Reading an antibody interface with a GIY-YIG nuclease family protein

The target is a GIY-YIG nuclease family protein from Bacteroidota, possibly a single domain of it. The site spans its N-terminal loop, exposed strands and neighbouring helices. The binder is an antibody Fv.

Target sequence: MRQYNFFTYILTNHDRTVLYTGVTKDLEIRLIQHYFGSDNKDSFTAKYKCFYLVWFERHQYVQHAIDKEKQIKGLSRNKKIAMIEAENKNWTFLNKEIMEWPPIDPRADSSLRSE

Starting design: VH: EVQLQQSGPELVKPGASVKMSCKASGYLFTAFEIHWVKQKPGQGLEWIGYISPLVDDTKYNEKFKGKATLTSDKSSSTAYMELSSLTSEDSAVYYCARLHFKNYWGQGTLVTVSA VL: DIVMTQSPATLSVTPGDRVSLSCRASQSISGFVHWYRQKSHESPRLLIKYIRRLESGIPSRFSGSGSGSDFTLSINSVEPEDVGVYYCQNEDDGLITFGSGTKLEIK

Predicted complex (target, then binder):
Amino acid sequence: MRQYNFFTYILTNHDRTVLYTGVTKDLEIRLIQHYFGSDNKDSFTAKYKCFYLVWFERHQYVQHAIDKEKQIKGLSRNKKIAMIEAENKNWTFLNKEIMEWPPIDPRADSSLRSE
Amino acid sequence: EVQLQQSGPELVKPGASVKMSCKASGYLFTAFEIHWVKQKPGQGLEWIGYISPLVDDTKYNEKFKGKATLTSDKSSSTAYMELSSLTSEDSAVYYCARLHFKNYWGQGTLVTVSA
Amino acid sequence: DIVMTQSPATLSVTPGDRVSLSCRASQSISGFVHWYRQKSHESPRLLIKYIRRLESGIPSRFSGSGSGSDFTLSINSVEPEDVGVYYCQNEDDGLITFGSGTKLEIK
Repeated sequence: MRQYNFFTYILTNHDRTVLYTGVTKDLEIRLIQHYFGSDNKDSFTAKYKCFYLVWFERHQYVQHAIDKEKQIKGLSRNKKIAMIEAENKNWTFLNKEIMEWPPIDPRADSSLRSE
Repeated sequence: EVQLQQSGPELVKPGASVKMSCKASGYLFTAFEIHWVKQKPGQGLEWIGYISPLVDDTKYNEKFKGKATLTSDKSSSTAYMELSSLTSEDSAVYYCARLHFKNYWGQGTLVTVSA
Repeated sequence: DIVMTQSPATLSVTPGDRVSLSCRASQSISGFVHWYRQKSHESPRLLIKYIRRLESGIPSRFSGSGSGSDFTLSINSVEPEDVGVYYCQNEDDGLITFGSGTKLEIK
């Protein structure tokens, strides 16, 4: 079985009141997707503006990332907060450490090219 | 600004040990692995291993098991590598680096093993 | 373990040349191939990640391609500042392997 880098991660909104847990094999691309959203407003991260990365863990195997995601989703809110604060006491947004932030919207650039 | 500041050059005798440091600043130290890379003069790059500072989880290149020991100190945001039973084959520049996402390298620590 | 073999070992060129640097894996690998340049007396610098994704701040004359076991870094018009040693890097099963290196120099 081939093994890839996989990430379990937690996003929050600007005020740090809402939490979103996910798994991805490409954290940079996933952050861009969350930031620009789908073209509908029904996604959790678009609705609550959960764009800010506060915690992640790299896994060599997808099943470990999925298992960690399930573990996190089963925690009470207070336990999730304790887990985040064990690594990231000040709730620092880690987006700038993952990629250039904020990202450039590819759709906005197409309007400049049509001049 | 992210910096990985490495300790100064070491001149050591065969059979001795040396411990070098890599002090991180400008980012959340516990969230990112620190990798170590060897480069003999005029030669290529050779990966030694990494440490995950939050829980001191490590992974080593098999060639360096028993040679290198990776540790970290979360309170000082510093990673360490100790090389044991030094021989002339250990004479090299040793880099610490953050390799995933934004990529940062220390300036290197020169180790010279001389009788 | 995967061995990454780069060719040529040394490449002497004239500014403005288009060059291609080869990296061959000992077995077929996923898309976890990255490219670095190391200038004399400096730390390595990431140029391209995941075969073809250009790192921020790297000039567009650099590009990457390949699949399976064969990967290429291309410079479409070499500049004098491009002198250095180029390394490919693989990551598989949490293990990192650097290629043997290609030295790029100006004639």

H: and L: mark the binder's heavy and light chains, each numbered sequentially, and unprefixed residues are the target's. All structures and outcomes here are computed, not measured. Each variant is built on and compared with the best design so far.

1. Problem: Is the binder with H:L54K and L:F32Y predicted to be weaker or stronger? Solution: Stronger, and both edits carry forward. In CDR-H2, H:Leu54 only rests against Glu87, whereas lysine forms salt bridges with Glu57 and Glu87, touches Trp55 and hydrogen-bonds to the Phe56 backbone. In CDR-L1, tyrosine keeps the packing against Tyr4 and Asn5 and adds hydrogen bonds to Gln3 and the Asn5 backbone. Either edit may contribute.

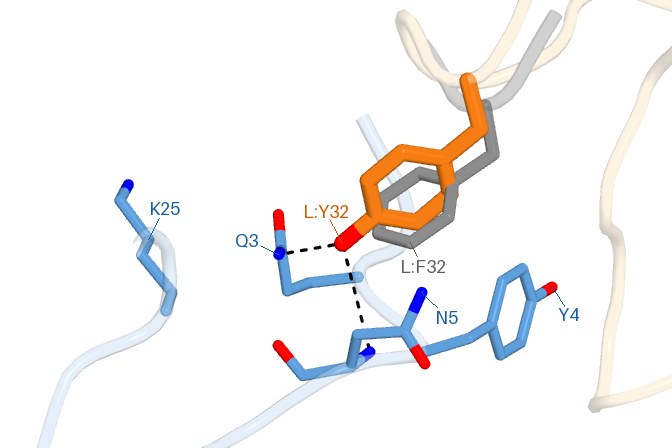
L:F32Y beside Gln3, Tyr4 and Asn5, with the old side chain gray, the new one orange and target residues blue. These views use one predicted model apiece and draw its polar contacts as dashes; the text follows the consensus of the predictions, so the two can differ.

2. Problem: Before we order H:K54N with H:F101M, is the pair predicted to hurt binding? Solution: Yes, badly. Short, neutral asparagine loses both salt bridges and only grazes Glu57. In CDR-H3, methionine keeps H:Phe101's contacts with Phe7, Leu27 and Ile98 but loses Glu28 and Phe56.

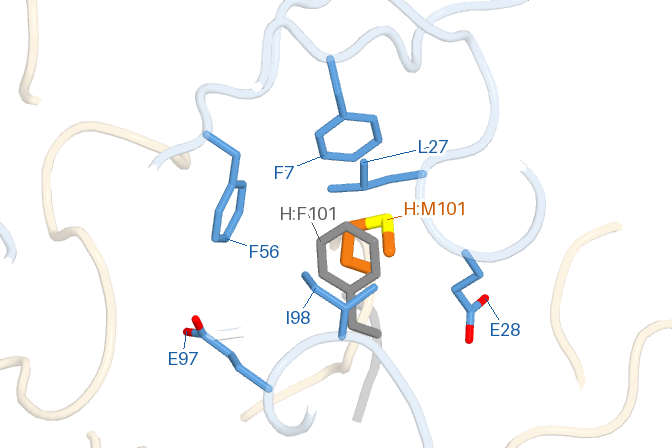
H:F101M among Phe7, Leu27, Phe56 and Ile98.

3. Problem: What is the expected outcome of H:L28I with L:E91A? Solution: Probably unchanged binding, so neither is kept. Isoleucine in CDR-H1 still meets Glu87 and Asn88 but misses Leu94, while alanine in CDR-L3 gives up a hydrogen bond to Asn5. Both lost contacts appear dispensable.

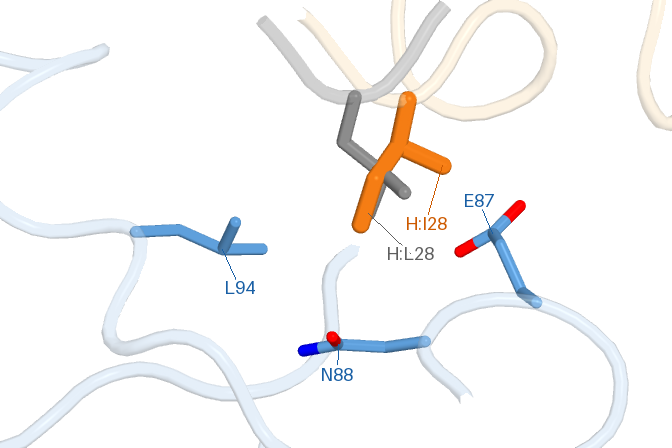
H:L28I near Glu87, Asn88 and Leu94.

4. Problem: How do H:F32V and H:F101L change predicted binding? Solution: They erode it. H:Phe32 in CDR-H1 spans Phe56, Glu97 and Ile98, but valine reaches only Phe56. H:Leu101 retains the hydrophobic partners and loses Glu28. Smaller side chains probably fill this shared patch less well.

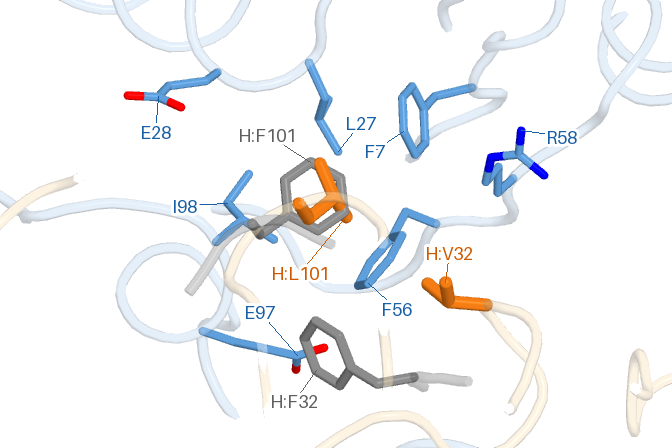
H:F101L and H:F32V with Phe7, Leu27, Phe56, Glu97 and Ile98.

5. Problem: Do H:K54N and H:R98N make a weaker or stronger binder in the model? Solution: Much weaker. The complex cannot be placed reliably, so the new contacts are unknown. The edits remove the positive charges that pair with Glu57 and Glu87 and, from CDR-H3, with Glu97, a plausible cause on so acidic a surface.

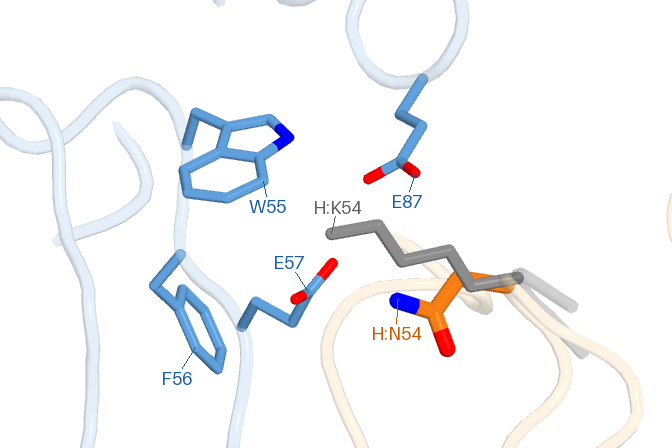
H:K54N with Trp55, Phe56, Glu57 and Glu87.

6. Problem: Should we expect L:R52L with L:R53Y to hurt binding? Solution: Yes, predicted binding suffers. In CDR-L2, neither residue at L:52 holds a lasting contact. L:Arg53, however, bridges to Asp26 and Glu28 and leans on Ile29 and Leu112, and tyrosine keeps none of this, making it the likelier cause.

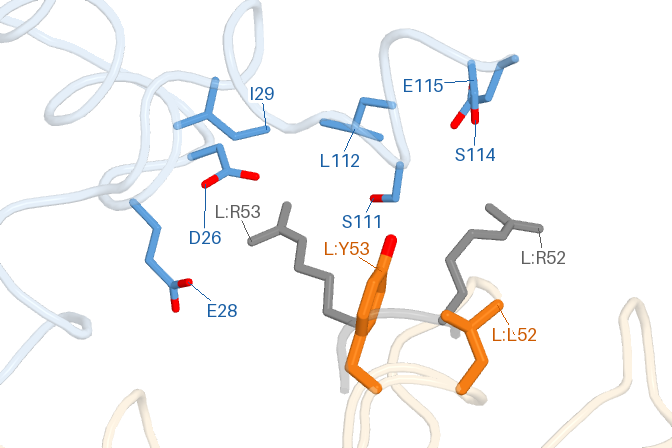
L:R53Y and L:R52L near Asp26, Glu28, Ile29 and Leu112.

7. Problem: What binding outcome is expected from L:S30E with L:S56N? Solution: Probably no change, and neither is kept. In CDR-L1, glutamate trades serine's contact with Met1 for a salt bridge to Arg2. In CDR-L2, asparagine lies against Glu100 as serine does. The contacts do not explain why the added bridge brings no gain.

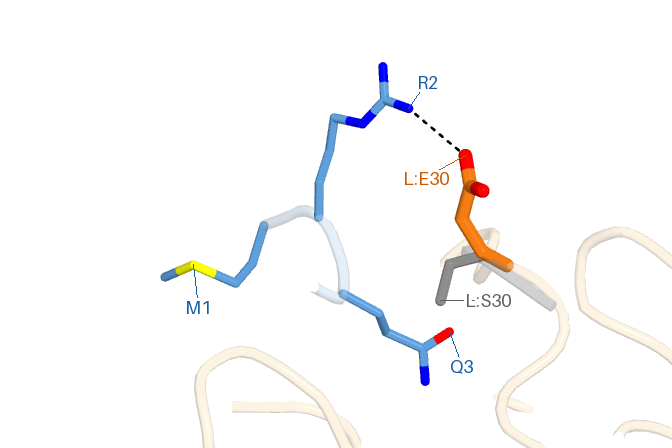
L:S30E beside Met1, Arg2 and Gln3.

8. Problem: What do H:F32W and L:Y32R do to computed binding? Solution: They weaken it. Tryptophan keeps Phe56 and Glu97 but loses Ile98, so extra bulk does not seem to improve the fit. Arginine stays against Tyr4 and Asn5, exchanging hydrogen bonds to Gln3 and the Asn5 backbone for one to the Tyr4 backbone. Elsewhere, L:Arg53 loses its bridge to Glu28.

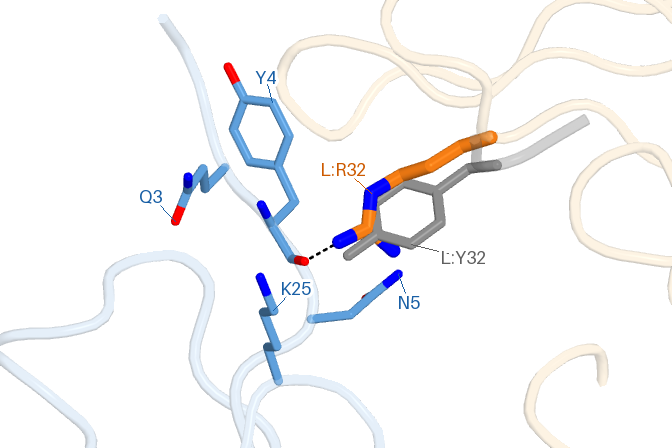
L:Y32R with Gln3, Tyr4 and Asn5.

9. Problem: Weaker or stronger, as predicted: the binder with H:F101Q and L:R53S? Solution: Far weaker, with no trustworthy model of the complex. Polar glutamine probably suits the hydrophobic patch around H:Phe101 poorly, and serine lacks the charge that pairs with Asp26 and Glu28.

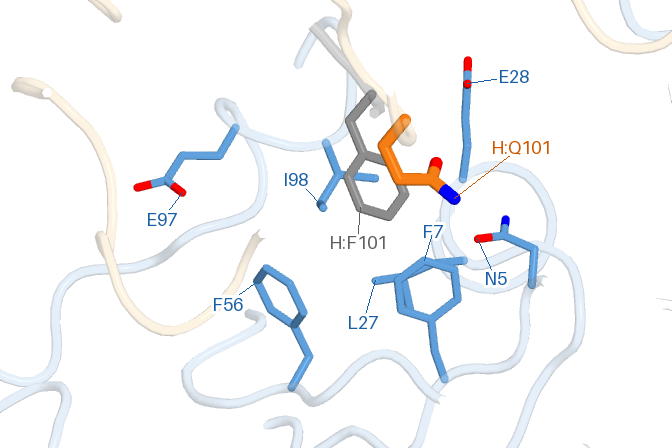
H:F101Q with Phe7, Leu27, Phe56 and Ile98.

10. Problem: Before H:E33W and L:D93V go on the order sheet, are they predicted to hurt binding? Solution: Yes, severely. H:Glu33 in CDR-H1 forms a salt bridge with Arg58, which tryptophan can only lie against. H:Tyr50 also loses its hydrogen bond to Arg58, and a new bridge from L:Glu91 apparently fails to compensate. In CDR-L3, valine keeps the Tyr4 contact and its backbone hydrogen bond to Gln60, but loses aspartate's side-chain bond.

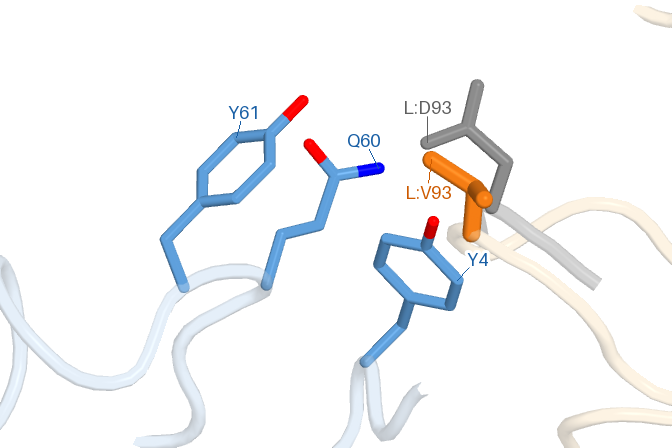
L:D93V beside Tyr4, Gln60 and Tyr61.

11. Problem: What is the expected outcome of L:D93T with L:G94A? Solution: Probably unchanged binding, so the best design so far stands. Threonine loses the Gln60 hydrogen bonds and only brushes Arg2, Tyr4 and Gln60. Alanine, like glycine, hardly reaches Gln60. This stretch of CDR-L3 seems to contribute little.

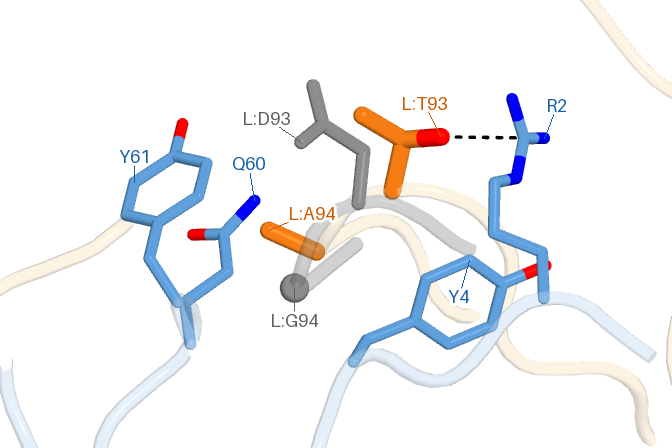
L:D93T and L:G94A near Arg2, Tyr4 and Gln60.

12. Problem: How is binding predicted to change with H:F32L and L:D93S? Solution: It falls sharply. Leucine keeps Phe56 but loses Glu97 and Ile98, and serine retains only a faint touch on Gln60. Since variant 11 tolerates losing the Gln60 bonds, suspicion falls on the missing ring at H:32.

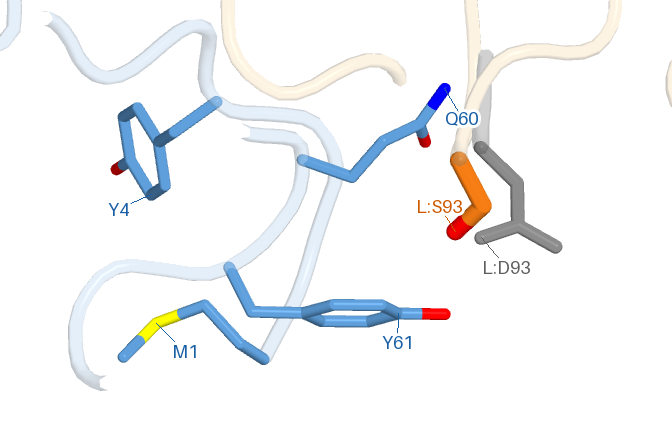
L:D93S near Tyr4 and Gln60.

13. Problem: Is the modelled binder weaker or stronger with L:Y32H and L:D93G? Solution: Neither, and the edits are set aside. Histidine keeps only the Tyr4 contact, and glycine merely skims Gln60. Hydrogen bonds vanish at both positions without clear cost, which hints that H:Lys54 supplies more of the gain in variant 1.

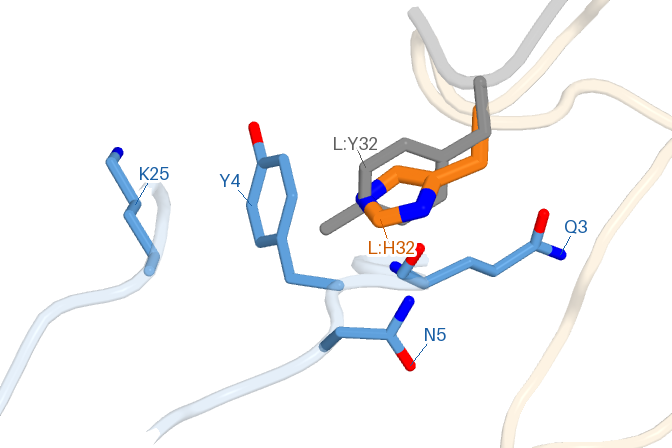
L:Y32H with Gln3, Tyr4 and Asn5.

14. Problem: Would ordering H:F101Y with L:R53S mean a loss in predicted binding? Solution: Yes, a large one. Tyrosine still meets Phe7, Glu28 and Ile98 but loses Leu27 and Phe56, perhaps because its hydroxyl displaces the ring. Serine hydrogen-bonds to the Ser111 backbone in place of arginine's salt bridges. The two effects cannot be separated.

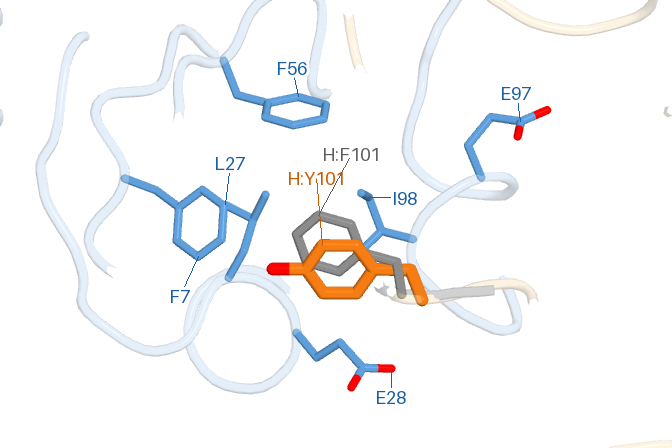
H:F101Y among Phe7, Leu27, Phe56 and Ile98.

15. Problem: What outcome is expected from H:A31F with L:G94A? Solution: Probably improved binding, and both edits carry forward. In CDR-H1, H:Ala31 touches only Phe56, whereas phenylalanine spreads across Trp55, Phe56, Glu87, Asn88 and Leu94. L:Ala94 only grazes Tyr4 and Gln60 and also appears in the neutral variant 11, so the ring filling spare room is the likelier explanation.

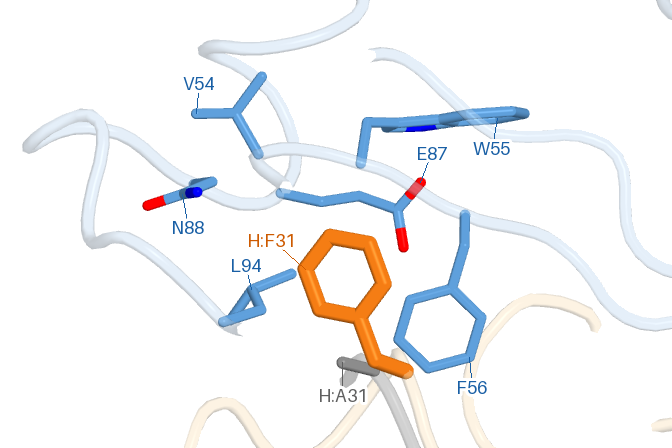
H:A31F with Trp55, Phe56, Glu87, Asn88 and Leu94.

16. Problem: Briefly, how do H:K102W and L:R52H change predicted binding? Solution: They leave it about as is, and neither is kept. In CDR-H3, tryptophan preserves the hydrogen bond to the Lys96 backbone and the contacts with Glu97 and Met99. It rests against Glu100, which may offset losing lysine's salt bridge there. L:His52 gives up only arginine's glancing contacts with Ser111 and Glu115.

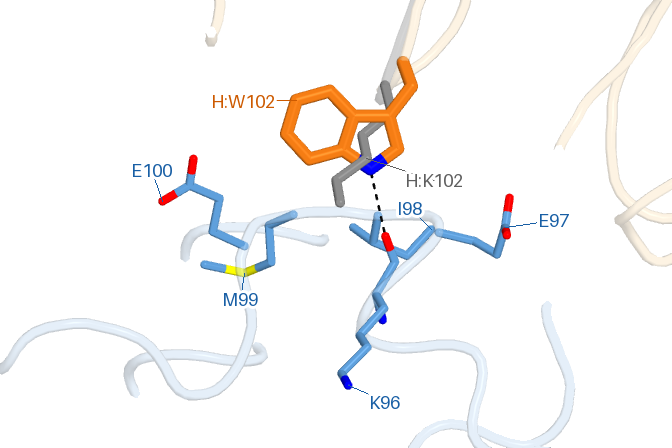
H:K102W beside Lys96, Glu97, Met99 and Glu100.

The best design overall is variant 15, carrying H:A31F, H:L54K, L:F32Y and L:G94A. Its interface is modelled with confidence, and its predicted binding is far better than the starting design's.

Final design: VH: EVQLQQSGPELVKPGASVKMSCKASGYLFTFFEIHWVKQKPGQGLEWIGYISPKVDDTKYNEKFKGKATLTSDKSSSTAYMELSSLTSEDSAVYYCARLHFKNYWGQGTLVTVSA VL: DIVMTQSPATLSVTPGDRVSLSCRASQSISGYVHWYRQKSHESPRLLIKYIRRLESGIPSRFSGSGSGSDFTLSINSVEPEDVGVYYCQNEDDALITFGSGTKLEIK

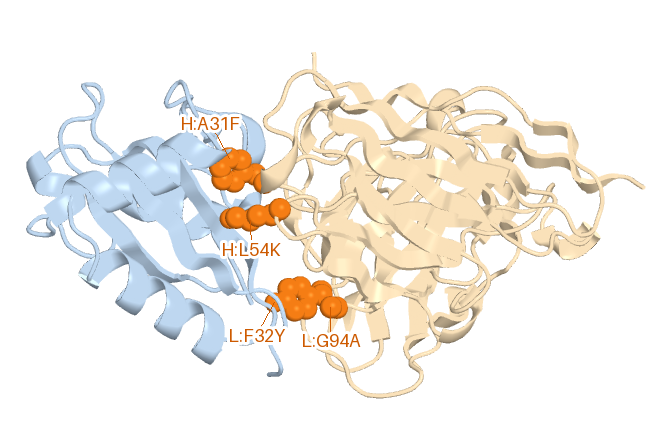
The final complex, with the target pale blue, the binder pale orange and side chains that differ from the start as orange spheres.

What does this target want? Every variant pairs two edits, so lessons about single positions are inferences. The predictions favor a core of phenylalanines around Phe56: H:Phe31 reaching Trp55 and Leu94, H:Phe32 reaching Ile98, and H:Phe101 against Phe7, Leu27 and Ile98. Around that core they favor complementary charges: H:Lys54 for Glu57 and Glu87, L:Arg53 for Asp26 and Glu28, H:Glu33 for Arg58 and, less certainly, H:Arg98 for Glu97.

They argue against neutralizing those charges or replacing H:Phe32 or H:Phe101, even with other aromatics. L:Tyr32 suits the N-terminal loop, though its hydrogen bonds seem optional. H:28, H:102, L:30, L:52, L:56, L:91, L:93 and L:94 each accept at least one substitution with little predicted cost, and look like the places with most freedom.